The starting design is a 93-residue helical minibinder set against the pyrophosphatase PpaX. Its third helix lies at the center of the interface, with the fourth helix on one side and the first two helices and their connecting loop on the other. All structures and binding effects described here are computed predictions rather than measurements.

Target sequence: MNVKAVIFDWDGTLIDSVDHIAESLQQAAIELGYPNLELEAYRDIVGLGMIEALHKLYPGVSDEEIVRIREGYAGYFFKKVTTPQNVFDGMADVVADIRTSGRGCSVATGKSRRGLAQALTTSGLGHHFDTSRCADETRSKPDPLMLEEILEFYGFQPEDAVMIGDTHYDLEMAKRIGMPAIGVEWGAHSREVLLDCQPHAVVNSVGDLRRVLGL

Starting binder sequence: GELTEEQKEEIDEAVDRLLAGEADSEEERELLEVMNEILEKEGARLPEYDFSHLLDFVGEDTEEGREFMKRLFREFMEEIIRERREELRRERR

Along the third helix, the binder's Tyr49, Asp50, His53, Leu54 and Phe57 meet a largely aromatic target surface that includes Tyr73, Phe77 and Phe78. The binder's Asp56 pairs with the target's Lys111, and its Glu28 with the target's Arg114. Each design below mutates the binder and is compared with the parent, the best design up to that point.

The first design combines Tyr49Arg, Asp50Glu and Phe51Tyr, and binding to the target drops in the model. In the parent, Tyr49 hydrogen-bonds to the target's Asp11 and lies against Ile15, Ser17 and Phe77, while the binder's Asp50 and Phe51 touch the target's Phe78 and Gln118, respectively. The variant has no reliable pose. Replacing a well-packed ring with a flexible, charged arginine is a plausible cost, but the mutations cannot be separated.

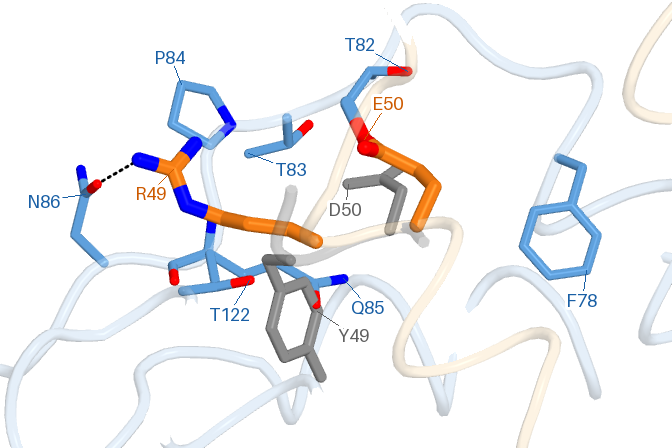
Tyr49Arg and Asp50Glu near the target's Phe78, Gln85 and Thr122, with old side chains gray, new ones orange and target residues blue. Only one of the repeated predictions is pictured each time, with dashes for its possible hydrogen bonds; the text follows the consensus of the predictions, so the two can differ.

The variant carrying Leu18Gln, Leu54Phe and Asp56Ser is predicted to be an impaired binder. In the parent, the backbone of Leu18 in the first helix hydrogen-bonds to the target's Arg114, and Leu54 rests on the target's Phe78. The binder's Asp56 has a salt bridge to the target's Lys111 and hydrogen bonds to the side chain and backbone of Ser112. Serine cannot keep the charge pair, which may contribute, though the model settles on no clear complex.

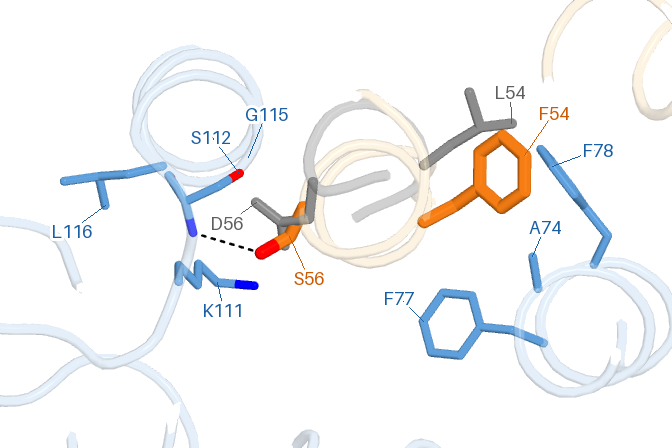
Asp56Ser and Leu54Phe with the target's Phe78, Lys111 and Ser112.

For Glu22Ile, Ala23Leu and Leu32His together, the computed effect on binding is unfavorable. The parent's Ala23 sits in a loop against the target's Arg113 and Arg114, whereas Glu22 and Leu32 only graze the target's Arg114 and Gln118, respectively. No dependable pose emerges. Removing an acid and adding greasy bulk may suit this basic patch poorly.

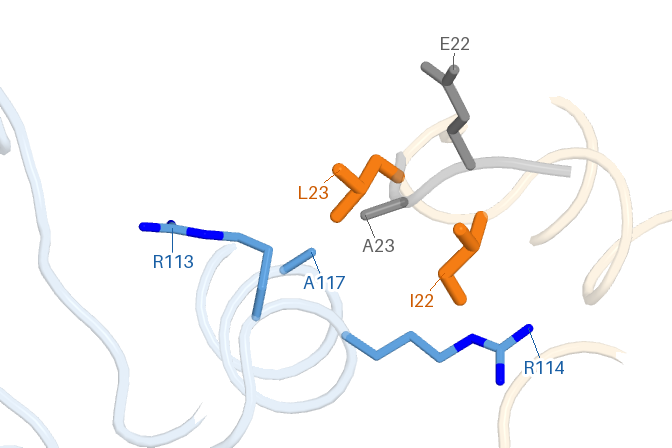
Ala23Leu and Glu22Ile beside the target's Arg113, Arg114 and Ala117.

With Phe57His alone, predicted binding falls. Phe57 ends the third helix, its ring lying among the target's Arg70, Tyr73, Ala74 and Phe78 and its backbone hydrogen-bonding to Arg70. The histidine variant cannot be placed with confidence, and its smaller, more polar ring is probably a poor match for this mostly nonpolar site.

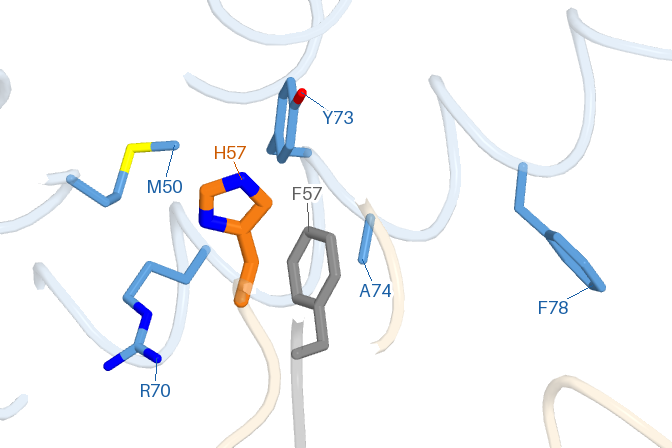
Phe57His among the target's Arg70, Tyr73, Ala74 and Phe78.

The Asp50Gln variant is modeled as a roughly equivalent binder. Aspartate touches only the target's Phe78. Glutamine also reaches His20 and Phe77 and hydrogen-bonds to the target backbone at Phe77, Lys80 and Thr82. The new bonds may do little more than replace those the same groups would make with water. Asp50 stays in the parent.

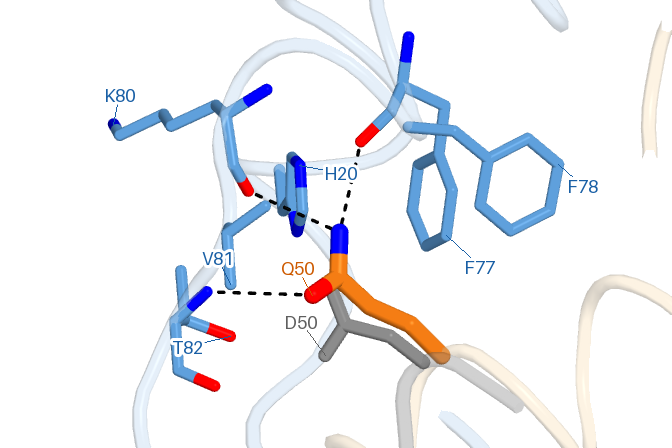
Asp50Gln with the target's His20, Phe77, Phe78, Lys80 and Thr82.

Pairing Asp56Tyr with Leu72Ile has an unfavorable predicted effect on binding. The first mutation removes the carboxylate that engages the target's Lys111 and Ser112. The second reshapes a fourth-helix side chain that rests on the target's Ala74 and Phe78. Either could be responsible, and there is no trustworthy pose to examine.

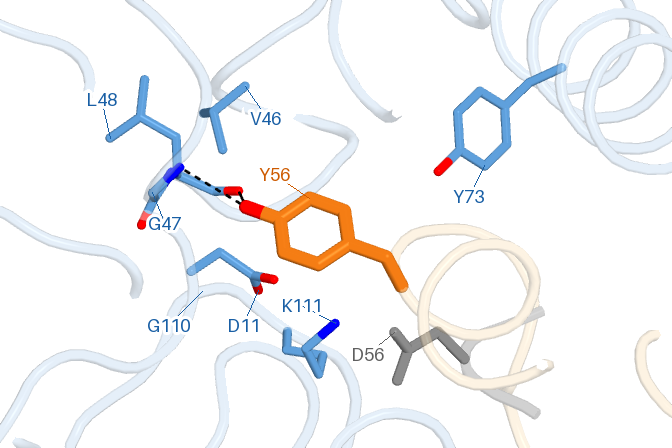
Asp56Tyr near the target's Asp11, Tyr73, Gly110 and Lys111.

With Asp50Tyr, binding holds about steady in the model. The ring extends the contact from the target's Phe78 to His20, Phe77 and Val81, and the residue hydrogen-bonds to the backbone of Lys80. The binder's Tyr49 also gains a hydrogen bond to the target's His20. The position evidently has room for a large side chain, but the added contacts bring no clear predicted benefit, and the mutation is not kept.

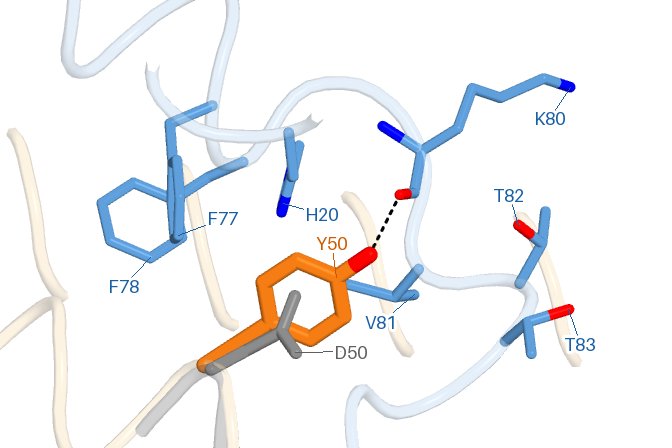
Asp50Tyr with the target's His20, Phe77, Phe78, Lys80 and Val81.

The Asp56Phe variant is computed to be a weaker binder. Phenylalanine offers neither a charge to the target's Lys111 nor side-chain hydrogen bonds to Ser112, and the model finds no convincing pose. Here the mutation stands alone, and together with the serine and tyrosine designs it suggests that this polar site depends on the small, acidic aspartate.

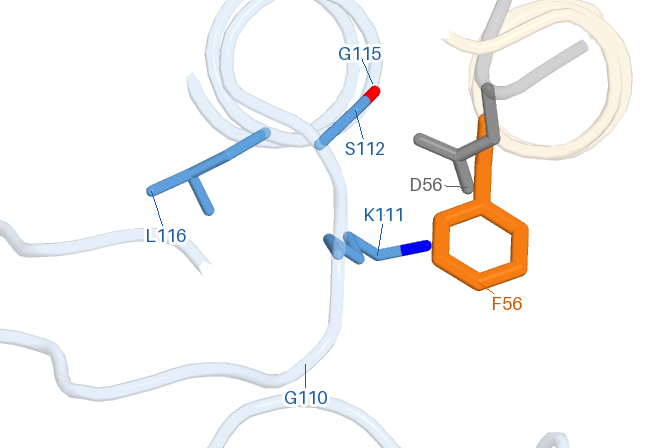
Asp56Phe near the target's Lys111, Ser112 and Gly115.

The predicted effect of Glu28Gln with Asp50Met is favorable, and this design becomes the parent. Gln28, in the second helix, gives up the salt bridge to the target's Arg114 and only brushes Arg114 and Gln118. The binder's Met50 spreads from the target's Phe78 to Phe77, Lys80 and Val81. Elsewhere, the binder's Ser52 gains a hydrogen bond to the backbone of the target's Gly115, and its Glu83 meets the target's Val81 and Thr82. A flexible, nonpolar methionine plausibly suits the aromatic surface, but neither mutation is tested alone, and glutamine and tyrosine also added contacts at position 50 without a predicted gain.

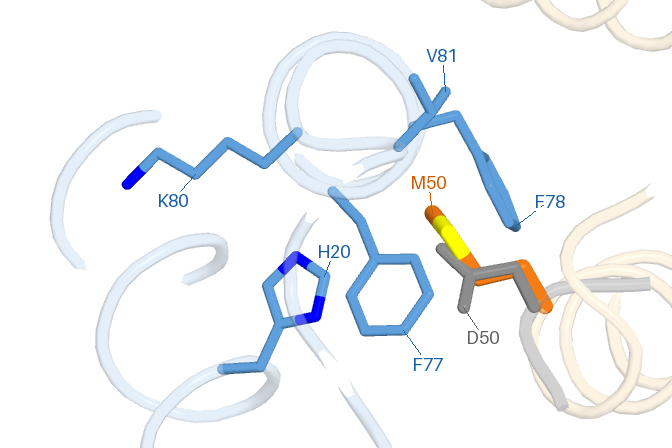
Asp50Met with the target's His20, Phe77, Phe78, Lys80 and Val81.

With Tyr49Phe, modeled binding rises, and the mutation is carried forward. In the parent, Tyr49 now lies among the target's Ile15, Gln85, Asn86, Thr122 and Ser123, without its original hydrogen bond to Asp11. Phenylalanine keeps these neighbors and adds Ala119, although the binder's Met50 loses touch with the target's Lys80 and Val81. The likely explanation is that a hydroxyl without a partner is costly to bury, so the plain ring fits better.

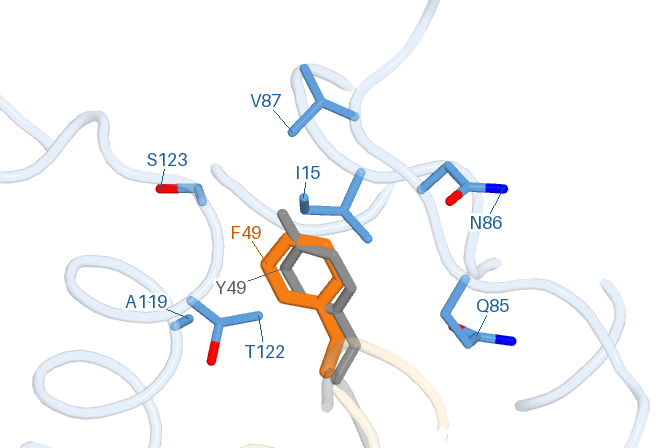
Tyr49Phe among the target's Ile15, Gln85, Asn86, Ala119, Thr122 and Ser123.

The Arg29Gln variant is predicted to bind about as well as the parent. Arg29, in the second helix, has no steady contact with the target, whereas glutamine hydrogen-bonds to the target's Gln118. Such a bond at the edge of the interface probably competes with water, and the parent keeps its arginine.

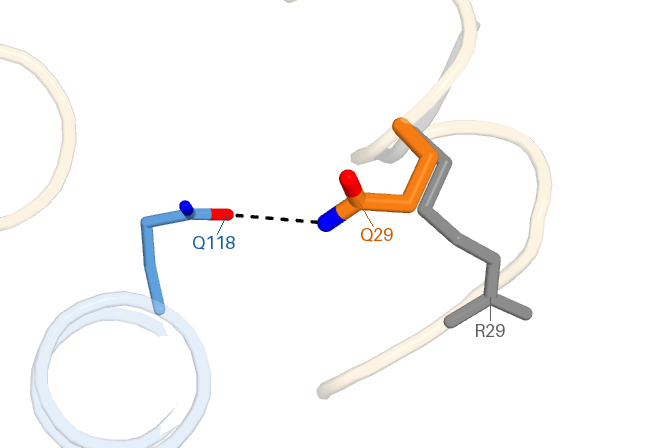
Arg29Gln beside the target's Gln118.

The computed effect of Phe57Leu on binding is unfavorable. Leucine still touches the target's Arg70, Tyr73, Ala74 and Phe78, but the backbone hydrogen bond to Arg70 is gone. The binder's Gln28 trades the hydrogen bond it now makes to the target's Gln118 for one to the Arg114 backbone. Its Phe49 leaves the target's Ala119, while its Met50 regains the target's Lys80 and Val81. Taken with the histidine result, this suggests that position 57 needs a ring that is both large and nonpolar.

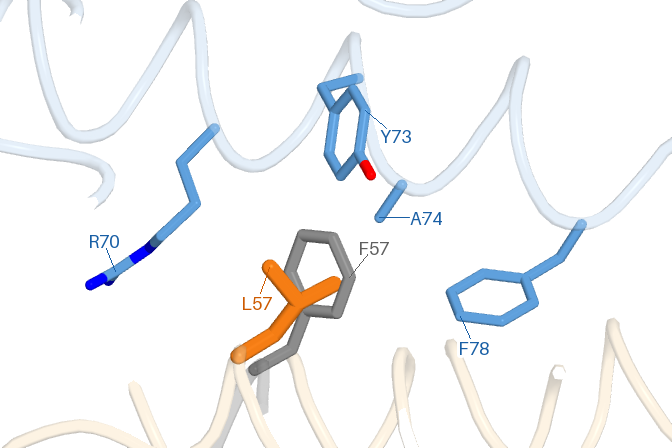
Phe57Leu among the target's Arg70, Tyr73, Ala74 and Phe78.

With His53Trp, binding declines in the model. In the parent, His53 lies against the target's Phe77 and Phe78 and hydrogen-bonds to Gln85. Tryptophan keeps the aromatic contacts and reaches the target's Asp11 and Ile21, but loses that bond. The binder's Ser52 also loses its hydrogen bonds to the target's Lys111 and Gly115, as does its Gln28 to the target's Gln118. The bulkier ring may nudge the helix away from these polar partners.

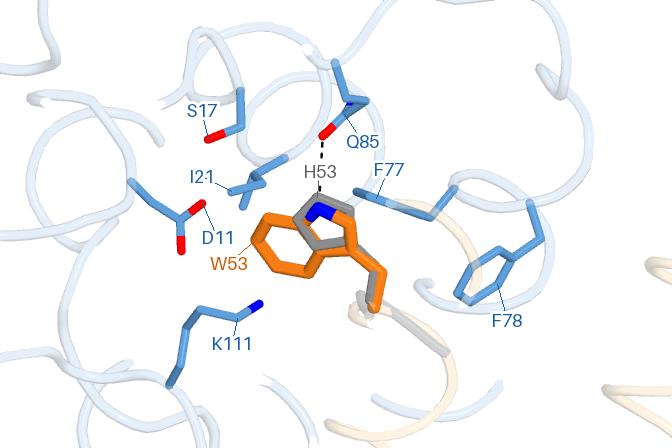
His53Trp with the target's Asp11, Ile21, Phe77, Phe78 and Gln85.

The variant with Leu54Phe alone is an impaired binder by prediction. Both side chains rest on the target's Phe78, so the ring finds no new partner, and the hydrogen bond from the binder's Gln28 to the target's Gln118 disappears. Crowding is possible, but the contacts do not clearly explain the result.

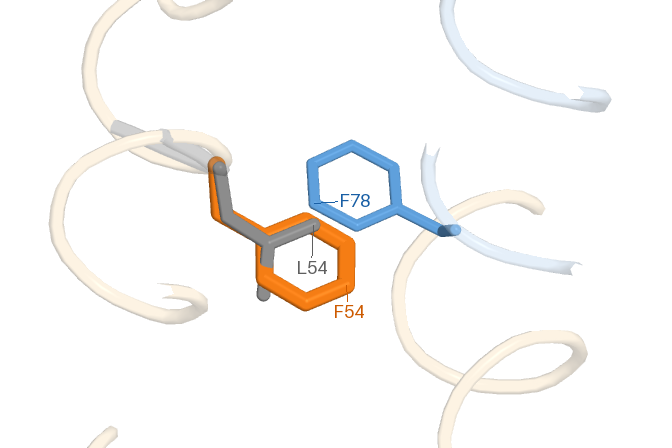
Leu54Phe against the target's Phe78.

Together, Leu54Ala, Ile80Leu and Glu83His have a favorable predicted effect on binding, and all three pass into the parent. Each keeps its target partners: Phe78 for Ala54, Val81 for Leu80, and Val81 and Thr82 for His83. Along the fourth helix, the binder's Phe68 takes over contact with the target's Ala74 from its Leu72, and its Arg71 regains a salt bridge with the target's Glu71. The binder's Pro47 draws away from the target's Val81. A smaller residue at position 54 may let the helices settle around the target's Phe78, consistent with the phenylalanine result, but no single mutation can be credited.

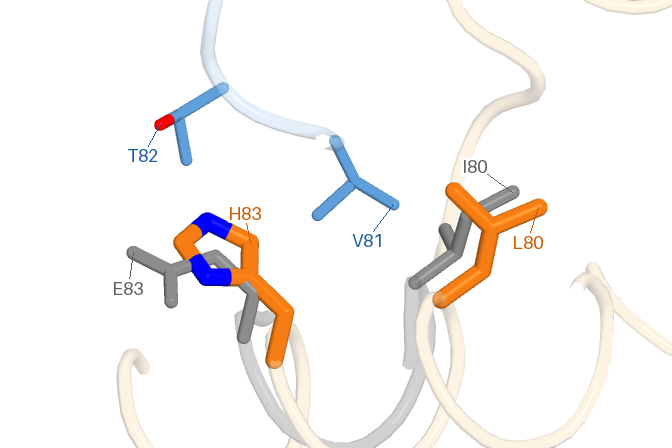
Glu83His and Ile80Leu beside the target's Val81 and Thr82.

With Pro47Asn, predicted binding rises, and the mutation is retained. Proline, in the loop leading into the third helix, makes only glancing contact with the target's Val81. Asparagine hydrogen-bonds to the backbone of the target's Gln85. It can donate hydrogen bonds where proline cannot, and so may help fasten this loop to the target.

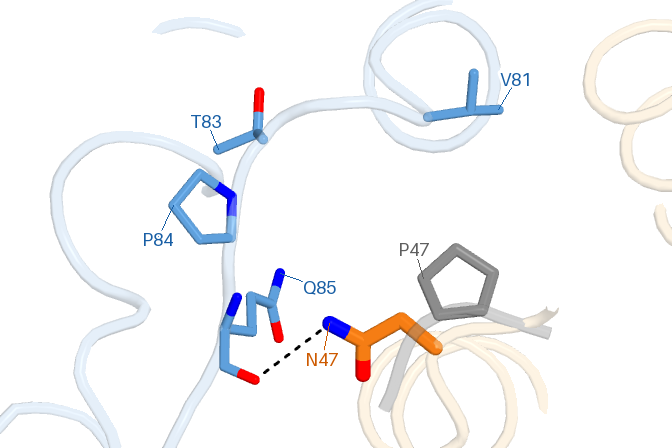
Pro47Asn near the target's Val81, Thr83, Pro84 and Gln85.

This last design is the best overall, carrying Glu28Gln, Pro47Asn, Tyr49Phe, Asp50Met, Leu54Ala, Ile80Leu and Glu83His. It is predicted to bind far better than the starting design, and its interface is modeled with confidence.

Final binder sequence: GELTEEQKEEIDEAVDRLLAGEADSEEQRELLEVMNEILEKEGARLNEFMFSHALDFVGEDTEEGREFMKRLFREFMEELIRHRREELRRERR

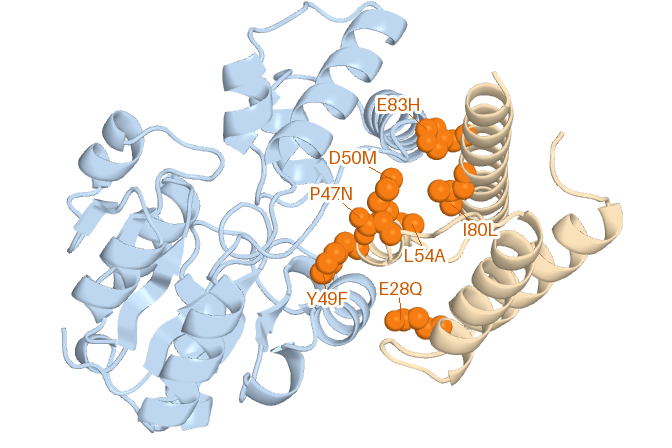
The final complex, with the target pale blue, the binder pale orange and side chains that differ from the start as orange spheres.

The predictions favor a binder whose third helix carries the interface. They call for phenylalanine at position 49, near the target's Ile15 and Ala119, and at position 57, against the target's Tyr73, Ala74 and Phe78. They also favor a modestly sized histidine at 53, aspartate at 56 for the target's Lys111 and Ser112, and asparagine at 47 for the target's Gln85 backbone. Methionine at 50 and alanine at 54 suit the surface around the target's Phe78, although their support, like that for the binder's Gln28, Leu80 and His83, comes only from combined mutations. The changes to avoid are aromatic replacements for the binder's Asp56, a smaller or more polar residue at 57, and extra bulk at 53 or 54. Added contacts alone, as with glutamine at 29 or 50, do not ensure a predicted gain.